Mutating an antibody Fv against a DUF1059 domain-containing protein

The starting design was an antibody Fv that lay across a largely helical face of its target, a DUF1059 domain-containing protein from Actinomycetes. All structures and effects on binding described here were computed, and none was measured in an experiment.

Target sequence: MKTISCKELGGACSQAFRGSTFEEVASQSQQHGAEMVALADQPHLDAMAEMMTILESGHVEEWMNAKMELFQLLPDDGE

Starting design: VH: QVQLVQSGAEVKKPGSSVKVSCKASGGAFRFLIIHWVRQAPGQGLEWIGRISVFYGTTNYNQKFKGRATITADKSTSTAYMELSSLRSEDTAVYYCARENLFFFVLSDYWGQGTLVTVSS VL: QIQLTQSPSSLSASVGDRVTITCSASSSISQVYWYQQKPGKAPKAWIYFTSRLFSGVPSRFSGSGSGTDYTLTISSLQPEDFATYYCQQEYNKIWTFGGGTKVEIK

A model of the two together, with the target as the first chain:
């Protein structure tokens, strides 16, 4: 079980997500981001615009691999 | 949570056009990339094209270039695919699907499909 | 431009069997995606970036490959796995699907 922030996953805030796999924390980040976009939160809108730039450039695999590695290197919670 | 809801089935005559809608929920429409894919009865998946809602840009399968038009209306959070000069071989289920990567996307979502039947 | 050829086009297998499906590209590609489709339903994303499982996909599924040759493997086939599987790739914003592999109960 590991903890990662919205900002560490490319978002704009300190909201924490907990999970045992990258896919689990990414899913929580996905839900959080959707909520922030629905509220028109400008920092999250800016983060989403940057993500669209990454998609347009074709560098999404590099970005994703970096985030998966970041998650892998995080310490386990509790110890 | 249903994120893409498509318009209902249509029966069309050869030579006419059809416009299928795909309404997104969840408030993130401006950041979606919407793909259109069709499947003729008993056949595989065939990609038609896509739209980036954020940039307003489209890309098409060359097979459909000149007949297919993909658009998006941000005010209604709805994407459209129009196919003109219909033929019997255009009979298929038409799906919209969002691009399944990134930040909001580690689970794919496809619309429920829209059956378009072209018959004389 | 890029063509994906899936093999076999169909197969019959028993519950518990190991099943392997191949996807061959006409030229080198970087990644493959896999979709599962059951009759009368929309496809579901199954595997992304060649080997990573979408959320909720059972761990008996795995994907591998590089260059032109990619595989999807089911280590121990379950009743809910009988479906058609499609590979897909993206190049310059264009999607290409393989022809599909139908997995049927023997």
């Amino acid at each position: 079980m590991k903890t990662i922030s919205c900002k560490e996953l490319g978002g704009a805030c300190s909201q924490a997500f907990r999970g045992s796999t990258f896919e689990e924390v990414a899913s929580q980040s996905q839900q959080h981001g959707a909520e922030m976009v629905a509220l028109a939160d400008q920092p999250h809108l800016d983060a989403m615009a940057e993500m669209m730039t990454i998609l347009e450039s074709g560098h999404v695999e590099e970005w994703m691999n970096a985030k998966m590695e970041l998650f892998q290197l995080l310490p386990d919670d509790g110890e | 949570q249903v994120q893409l809801v498509q318009s209902g089935a249509e029966v069309k005559k050869p030579g006419s056009s059809v416009k299928v809608s795909c309404k997104a929920s969840g408030g993130a429409f401006r950041f979606l990339i919407i793909h259109w894919v069709r499947q003729a009865p008993g056949q595989g998946l065939e990609w038609i094209g896509r739209i980036s809602v954020f940039y307003g840009t489209t890309n098409y399968n060359q097979k459909f270039k000149g007949r297919a038009t993909i658009t998006a209306d941000k005010s209604t959070s709805t994407a459209y695919m129009e196919l003109s000069s219909l033929r019997s071989e255009d009979t298929a289920v038409y799906y919209c699907a969002r691009e399944n990567l990134f930040f909001f996307v580690l689970s794919d979502y496809w619309g429920q499909g829209t059956l378009v039947t072209v018959s004389s | 431009q890029i063509q994906l050829t899936q093999s076999p086009s169909s197969l019959s297998a028993s519950v518990g069997d190991r099943v392997t499906i191949t996807c061959s590209a006409s030229s080198s590609i970087s990644q493959v995606y896999w979709y599962q489709q059951k009759p009368g339903k929309a496809p579901k994303a199954w595997i992304y970036f060649t080997s990573r499982l979408f959320s909720g996909v059972p761990s008996r599924f795995s994907g591998s490959g590089s260059g032109t040759d990619y595989t999807l493997t089911i280590s121990s086939l379950q009743p809910e796995d009988f479906a058609t599987y499609y590979c897909q790739q993206e190049y310059n914003k264009i999607w290409t699907f393989g022809g599909g592999t139908k997995v049927e109960i023997k």

Binder residues are marked HC (heavy chain) or LC (light chain), and unmarked residues belong to the target. Numbering runs sequentially along each chain and follows no antibody scheme.

In CDR-H3, HC F102, HC F103, HC F104 and HC L106 covered a mostly nonpolar surface that included M48, M51, L55, W63 and M64. From the other heavy-chain loops, HC F31, HC I33, HC F54 and HC Y55 gathered around M52. The light chain rested on M64 and M68 and made polar contacts with E23, E56 and E61. Each round mutated the parent, meaning the best design up to that point.

Round 1. LC Y48R/F49W changed neighboring aromatics. Framework residue LC Y48 had hydrogen-bonded to E23 and touched M68, while LC F49 in CDR-L2 lay against E61, M64 and M68. Predicted affinity was compromised, and the parent was kept. The variant could not be placed reliably on the target, so its contacts offered no explanation.

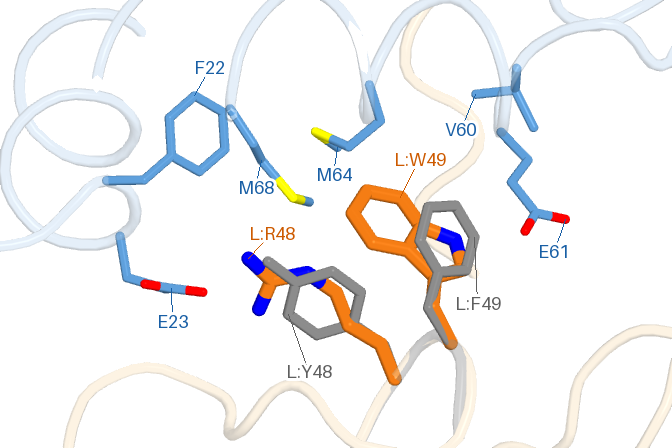
LC Y48R/F49W overlaid on the parent's pose near target E23, E61, M64 and M68, with old side chains gray, new ones orange and target residues blue. Each close-up shows one of several predicted models, with close polar atoms joined by dashes; some don't hold up in repeat predictions, and the text doesn't count them.

Round 2. HC F102Y was paired with LC Y48I. HC F102 had sat against L55, V60, W63 and M64, and LC Y48 against E23 and M68. The computed outcome was a loss of binding, with no well-defined pose. A hydroxyl in nonpolar surroundings or the removal of the hydrogen bond to E23 may have been costly, but the two could not be separated.

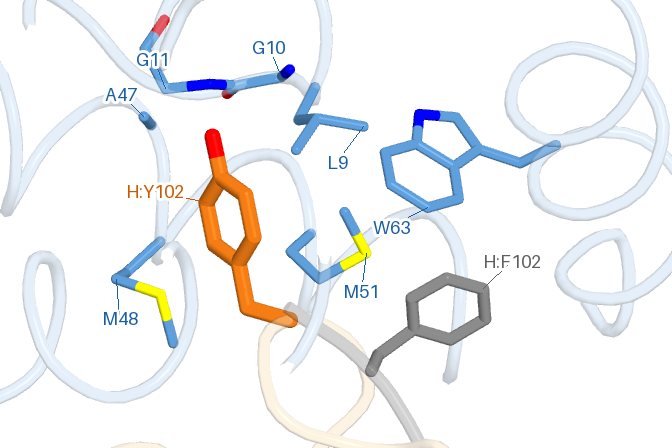
HC F102Y overlaid on the parent's pose, with target L9, M48, M51 and W63.

Round 3. HC F31W enlarged a CDR-H1 ring that had nestled among V37, L45, M48 and M52. The variant was predicted to perform worse than the parent. Its placement was uncertain, although a reasonable inference is that the larger indole fitted this patch poorly.

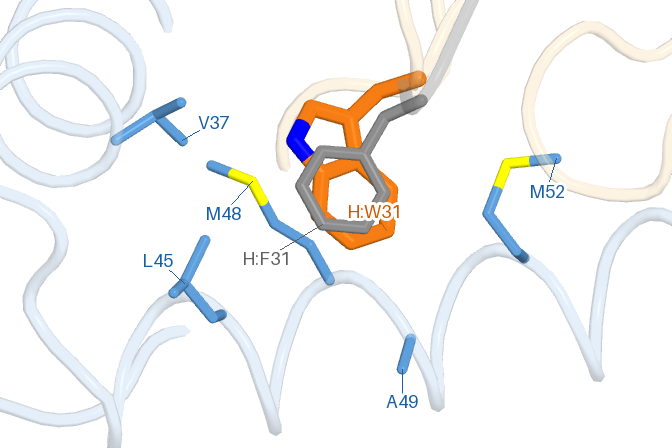
HC F31W beside target V37, L45, M48 and M52.

Round 4. LC Y48P replaced the tyrosine that reached E23 and M68, this time alone. Modeling indicated impaired binding and gave no dependable pose. Proline supplies neither the aromatic ring nor the hydroxyl, and it constrains the backbone, so either lost contacts or framework strain could have been responsible.

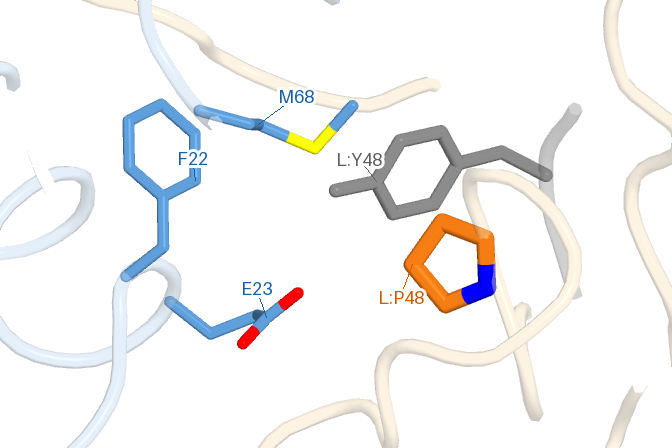
LC Y48P beside target F22, E23 and M68.

Round 5. HC R30H and LC K93G replaced two basic residues. HC R30 had only grazed L45, whereas LC K93 in CDR-L3 formed a salt bridge with E56. The resulting binder was expected to grip less firmly than the parent. No clear pose emerged. Glycine cannot keep the salt bridge, which made it the likelier cause, but neither mutation was tried alone.

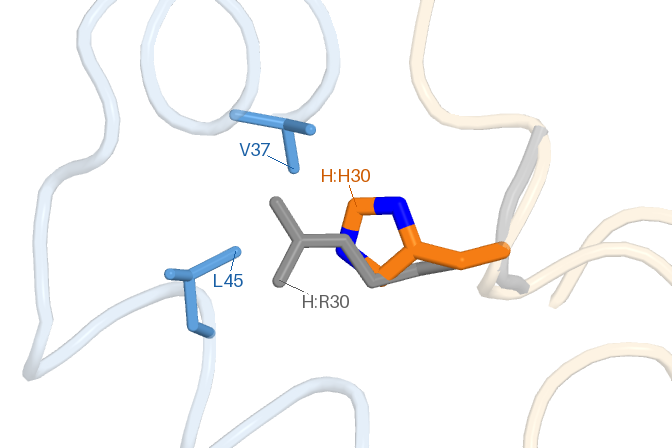
HC R30H near target V37 and L45.

Round 6. LC R52F put an aromatic ring in place of a CDR-L2 arginine that had paired with E23 and leaned on M68. The modeled grip loosened. The new contacts could not be established, but this partly polar site plausibly suited a side chain able to donate hydrogen bonds.

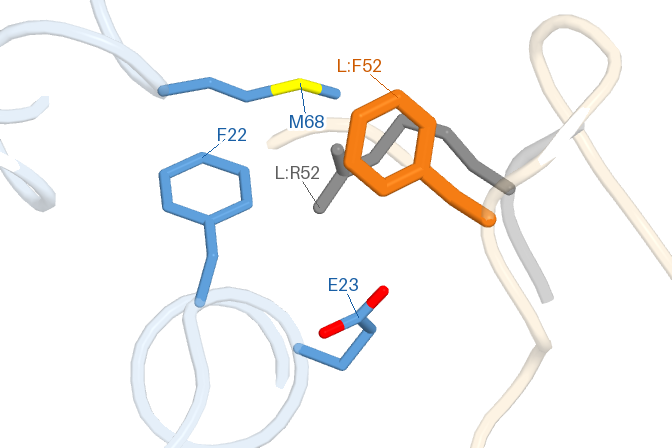
LC R52F beside target F22, E23 and M68.

Round 7. HC F31V/I33F shrank one CDR-H1 side chain and enlarged another. HC F31 had covered V37, L45, M48 and M52, and HC I33 had met M52 and L55. Predicted affinity fell, so the starting design remained the parent. Without a trustworthy pose, a gap at the first position or crowding at the second was only conjecture.

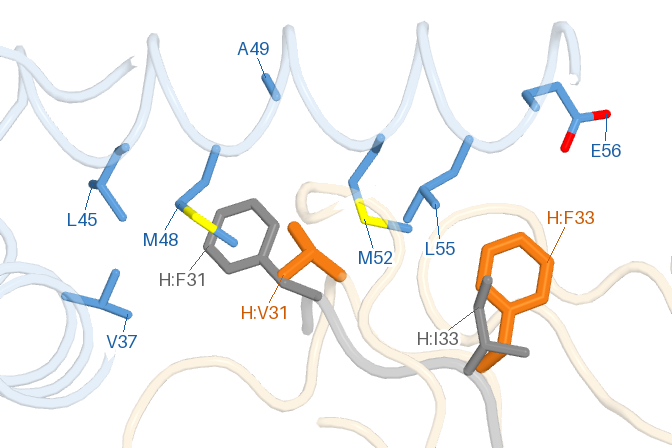
HC F31V/I33F overlaid on the parent's pose, with target V37, L45, M48, M52 and L55.

Round 8. HC N100Q/F102S altered CDR-H3. HC N100 had made no lasting contact, while HC F102 had occupied the patch formed by L55, V60, W63 and M64. The outcome was a large predicted gain in binding, and the variant became the parent. The pose shifted, leaving HC S102 against M48 and HC Q100 brushing M48 and L55. HC L101 now reached M51 and I54, and HC E99 reached L55, while HC F31 left V37 and LC Q31 lost its hold on E61. Removing a bulky ring may have let the loop settle differently and bring its other residues to bear, although the gain belonged to the pair of mutations.

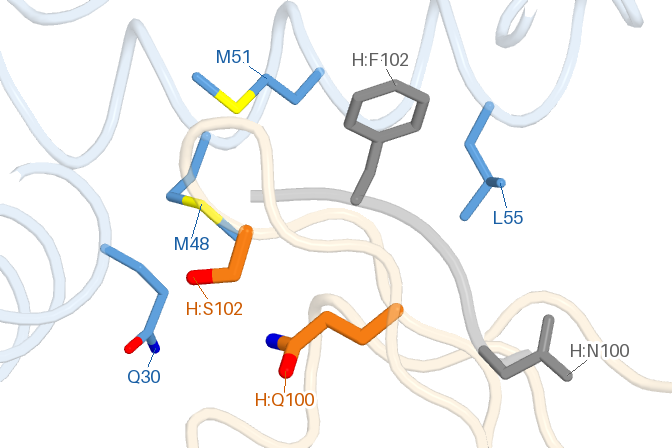
HC N100Q/F102S with target Q30, M48, M51 and L55, the earlier binder overlaid on the variant's pose.

Round 9. HC S52R/F103S was combined with LC R52Q. HC S52 had skimmed M52 and E56, and HC F103 had been surrounded by Q30, G33, V37, H44, A47, M48 and M51. In the shifted pose, LC R52 hydrogen-bonded to N65 and touched M68. The variant performed far worse than the parent in the prediction and had no reliable placement. Losing the well-enclosed phenylalanine was a likely contributor, but the other mutations could not be excluded.

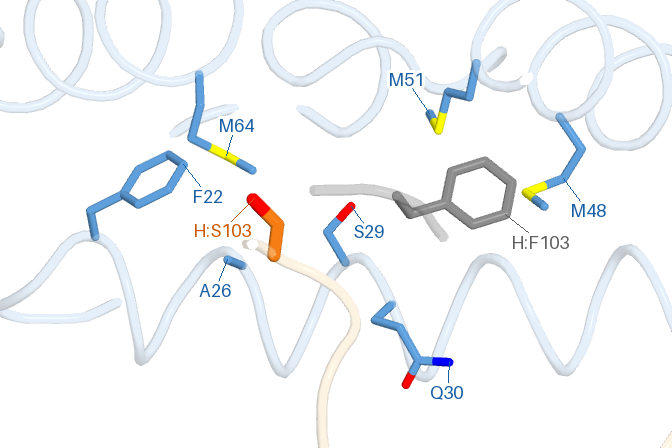
HC F103S overlaid on the parent's pose, with target S29, Q30, M48 and M51.

Round 10. HC F104G removed a CDR-H3 side chain that had lain against L9, G10, W63 and K67. Modeling indicated greatly improved binding, and the mutation was carried forward. The glycine made only glancing contact with L9, F22, A26, W63 and M64, but its neighbors adjusted. HC S102 gained a hydrogen bond to Q30, and HC F103 gained a backbone hydrogen bond to S29 and contact with G10 while leaving Q30 and V37. The small size and flexibility of glycine probably allowed the loop to seat better. A side chain can evidently touch the target and still hinder the overall fit.

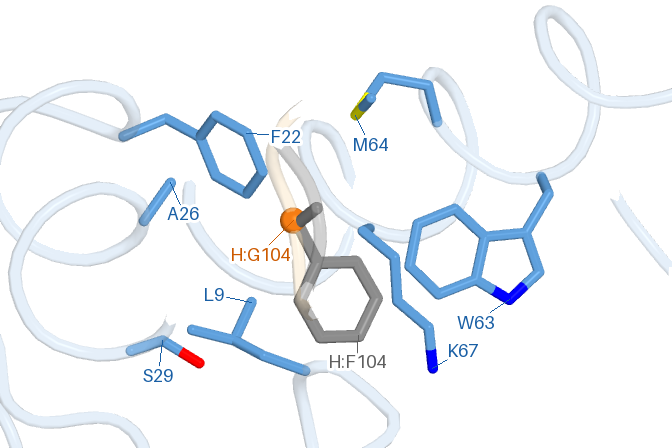
HC F104G among target L9, F22, A26, W63, M64 and K67.

Round 11. HC R50E reversed the charge of a CDR-H2 residue that had formed a salt bridge with E56. This yielded a binder predicted to grip far less firmly than the parent. The glutamate found no stable partner on the target, and the hydrogen bond from HC S102 to Q30 also disappeared. Most likely, an attraction to E56 had been exchanged for repulsion.

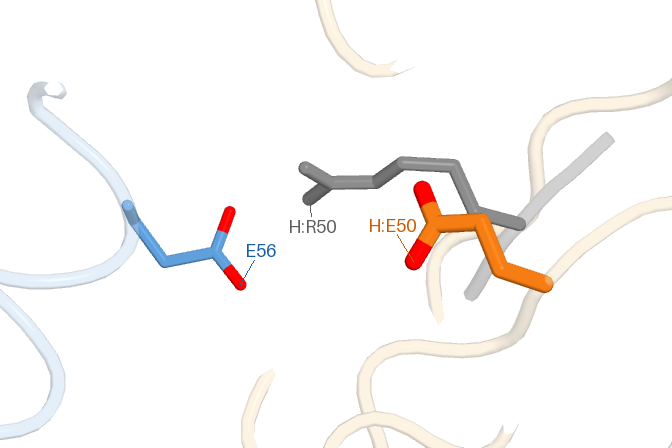
HC R50E with target E56.

Round 12. HC Y55L replaced a CDR-H2 tyrosine that had hydrogen-bonded to T53 and rested on E56. The computed grip neither tightened nor loosened appreciably, and the parent was retained. Leucine kept the contact with E56 but not the hydrogen bond, suggesting that the bond to T53 added little.

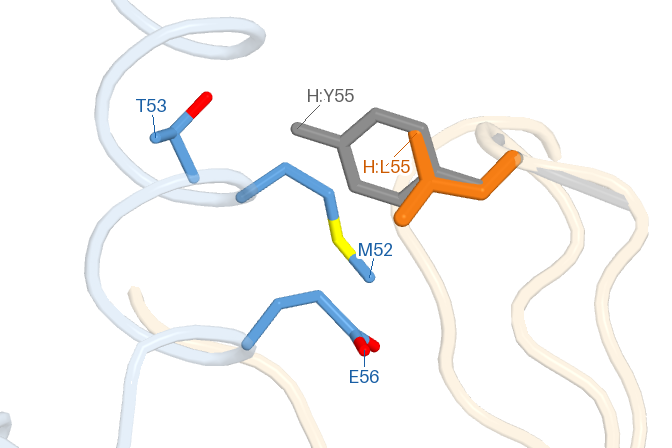
HC Y55L beside target M52, T53 and E56.

Round 13. HC R30E/E99I and LC Q31S changed residues that had only lightly touched L45, L55 and E61, respectively. Predicted affinity improved, and all three mutations passed into the new parent. HC I99 settled against L55 and LC S31 hydrogen-bonded to E61, while HC E30 made no consistent contact. HC I33 regained M52, and HC S102 traded its hydrogen bond to Q30 for simple packing. Isoleucine should suit a leucine neighbor better than glutamate does, and the short serine may have been better placed for E61, but their separate contributions were unknown.

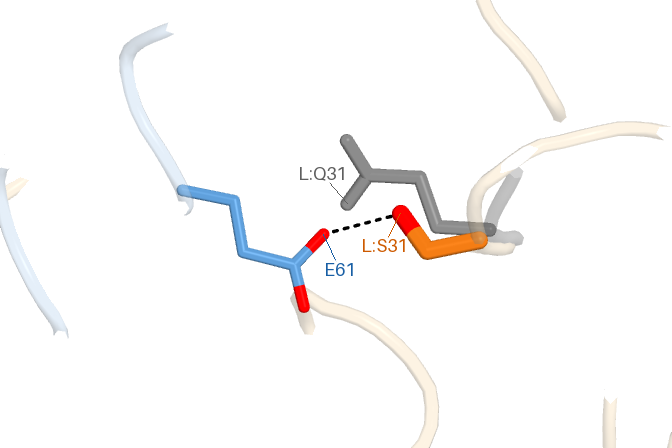
LC Q31S with target E61.

Round 14. HC L32K introduced a charge at a CDR-H1 position that had just brushed M52. The variant was predicted to perform on par with the parent and was not carried forward. Lysine touched M52 just as faintly, so the position probably mattered little to the interface.

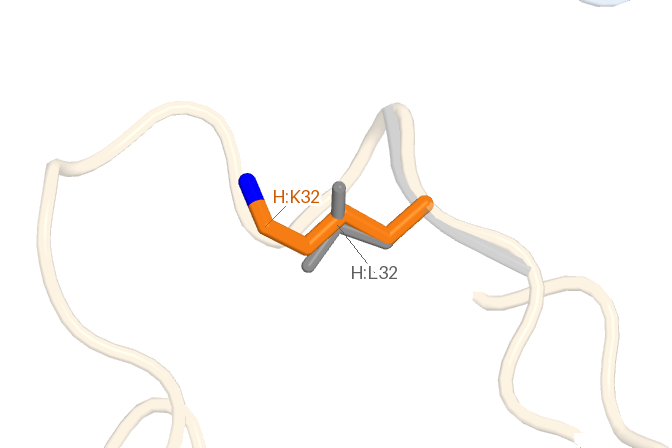
HC L32K, with no target residue near enough to be drawn.

Round 15. HC S52R/L101M changed two loops. HC S52 had been in marginal contact with M52 and E56, while HC L101 had fitted among M51, I54, L55, V60 and W63. Modeling indicated severely impaired binding, and the parent stood. Yet HC R52 lay against M52, formed a salt bridge with E56 and hydrogen-bonded to the backbone of A49, and HC F103 gained contact with S29 and Q30. Against this, HC M101 and HC I33 both lacked the parent's contact with L55, HC F54 left A49, and HC F31 moved from M52 to A49. The new polar contacts may not have repaid the disturbed nonpolar packing, though neither mutation was isolated.

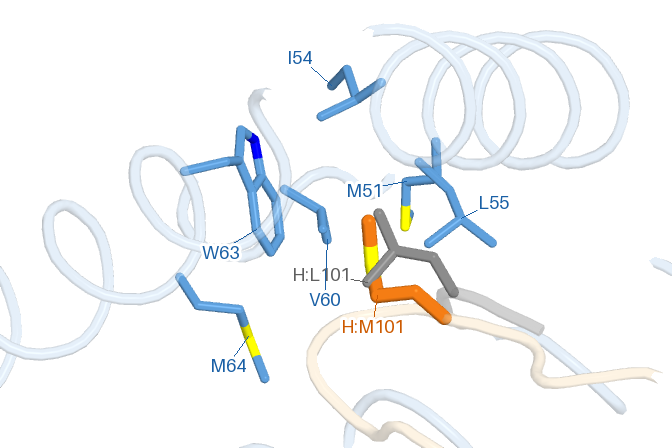
HC L101M among target M51, I54, L55, V60 and W63.

The best design overall came from round 13. It carried HC R30E/E99I/N100Q/F102S/F104G and LC Q31S, and it was predicted to bind far better than the start, with a confidently modeled interface.

Final design: VH: QVQLVQSGAEVKKPGSSVKVSCKASGGAFEFLIIHWVRQAPGQGLEWIGRISVFYGTTNYNQKFKGRATITADKSTSTAYMELSSLRSEDTAVYYCARIQLSFGVLSDYWGQGTLVTVSS VL: QIQLTQSPSSLSASVGDRVTITCSASSSISSVYWYQQKPGKAPKAWIYFTSRLFSGVPSRFSGSGSGTDYTLTISSLQPEDFATYYCQQEYNKIWTFGGGTKVEIK

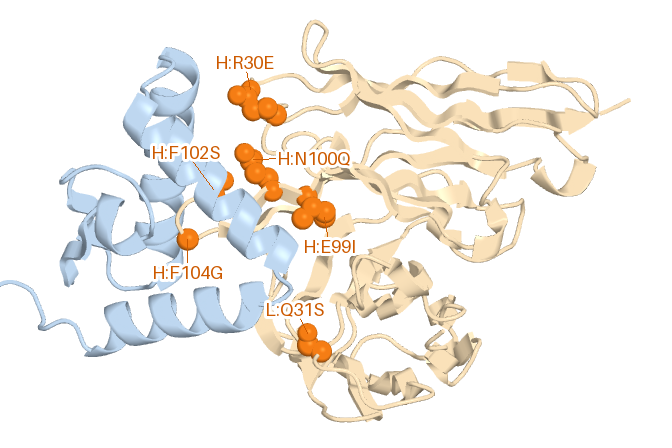
The whole final complex, with the target pale blue, the binder pale orange and side chains that differ from the start shown as orange spheres.

For this target, the predictions favored a CDR-H3 in which hydrophobic anchors were interspersed with small residues. The ring of HC F103 lay between the target's L9 to G11 stretch and H44, A47, M48 and M51. Aliphatic HC L101 covered M51, I54, L55, V60 and W63, with HC I99 also on L55 and HC V105 on A26 and Q30. Glycine was preferred to phenylalanine at HC 104, as was serine at HC 102 when accompanied by HC Q100. Nearby, nonpolar HC F31, HC I33 and HC F54 surrounded M52, and LC F49 covered V60 and M64.

Around this core, the models favored basic residues at HC 50 and LC 93 facing E56, with the clearest evidence for HC R50, along with hydrogen-bond donors such as LC S31 for E61 and LC R52 for N65. HC 32 and HC 55 each tolerated the one substitution tried. The predictions argued against an acid at HC 50 and, in the starting pose, against tryptophan at HC 31, proline at LC 48 and phenylalanine at LC 52. Less directly, they argued against removing the ring of HC F103 or adding polar contacts at the expense of the packing around M52 and L55.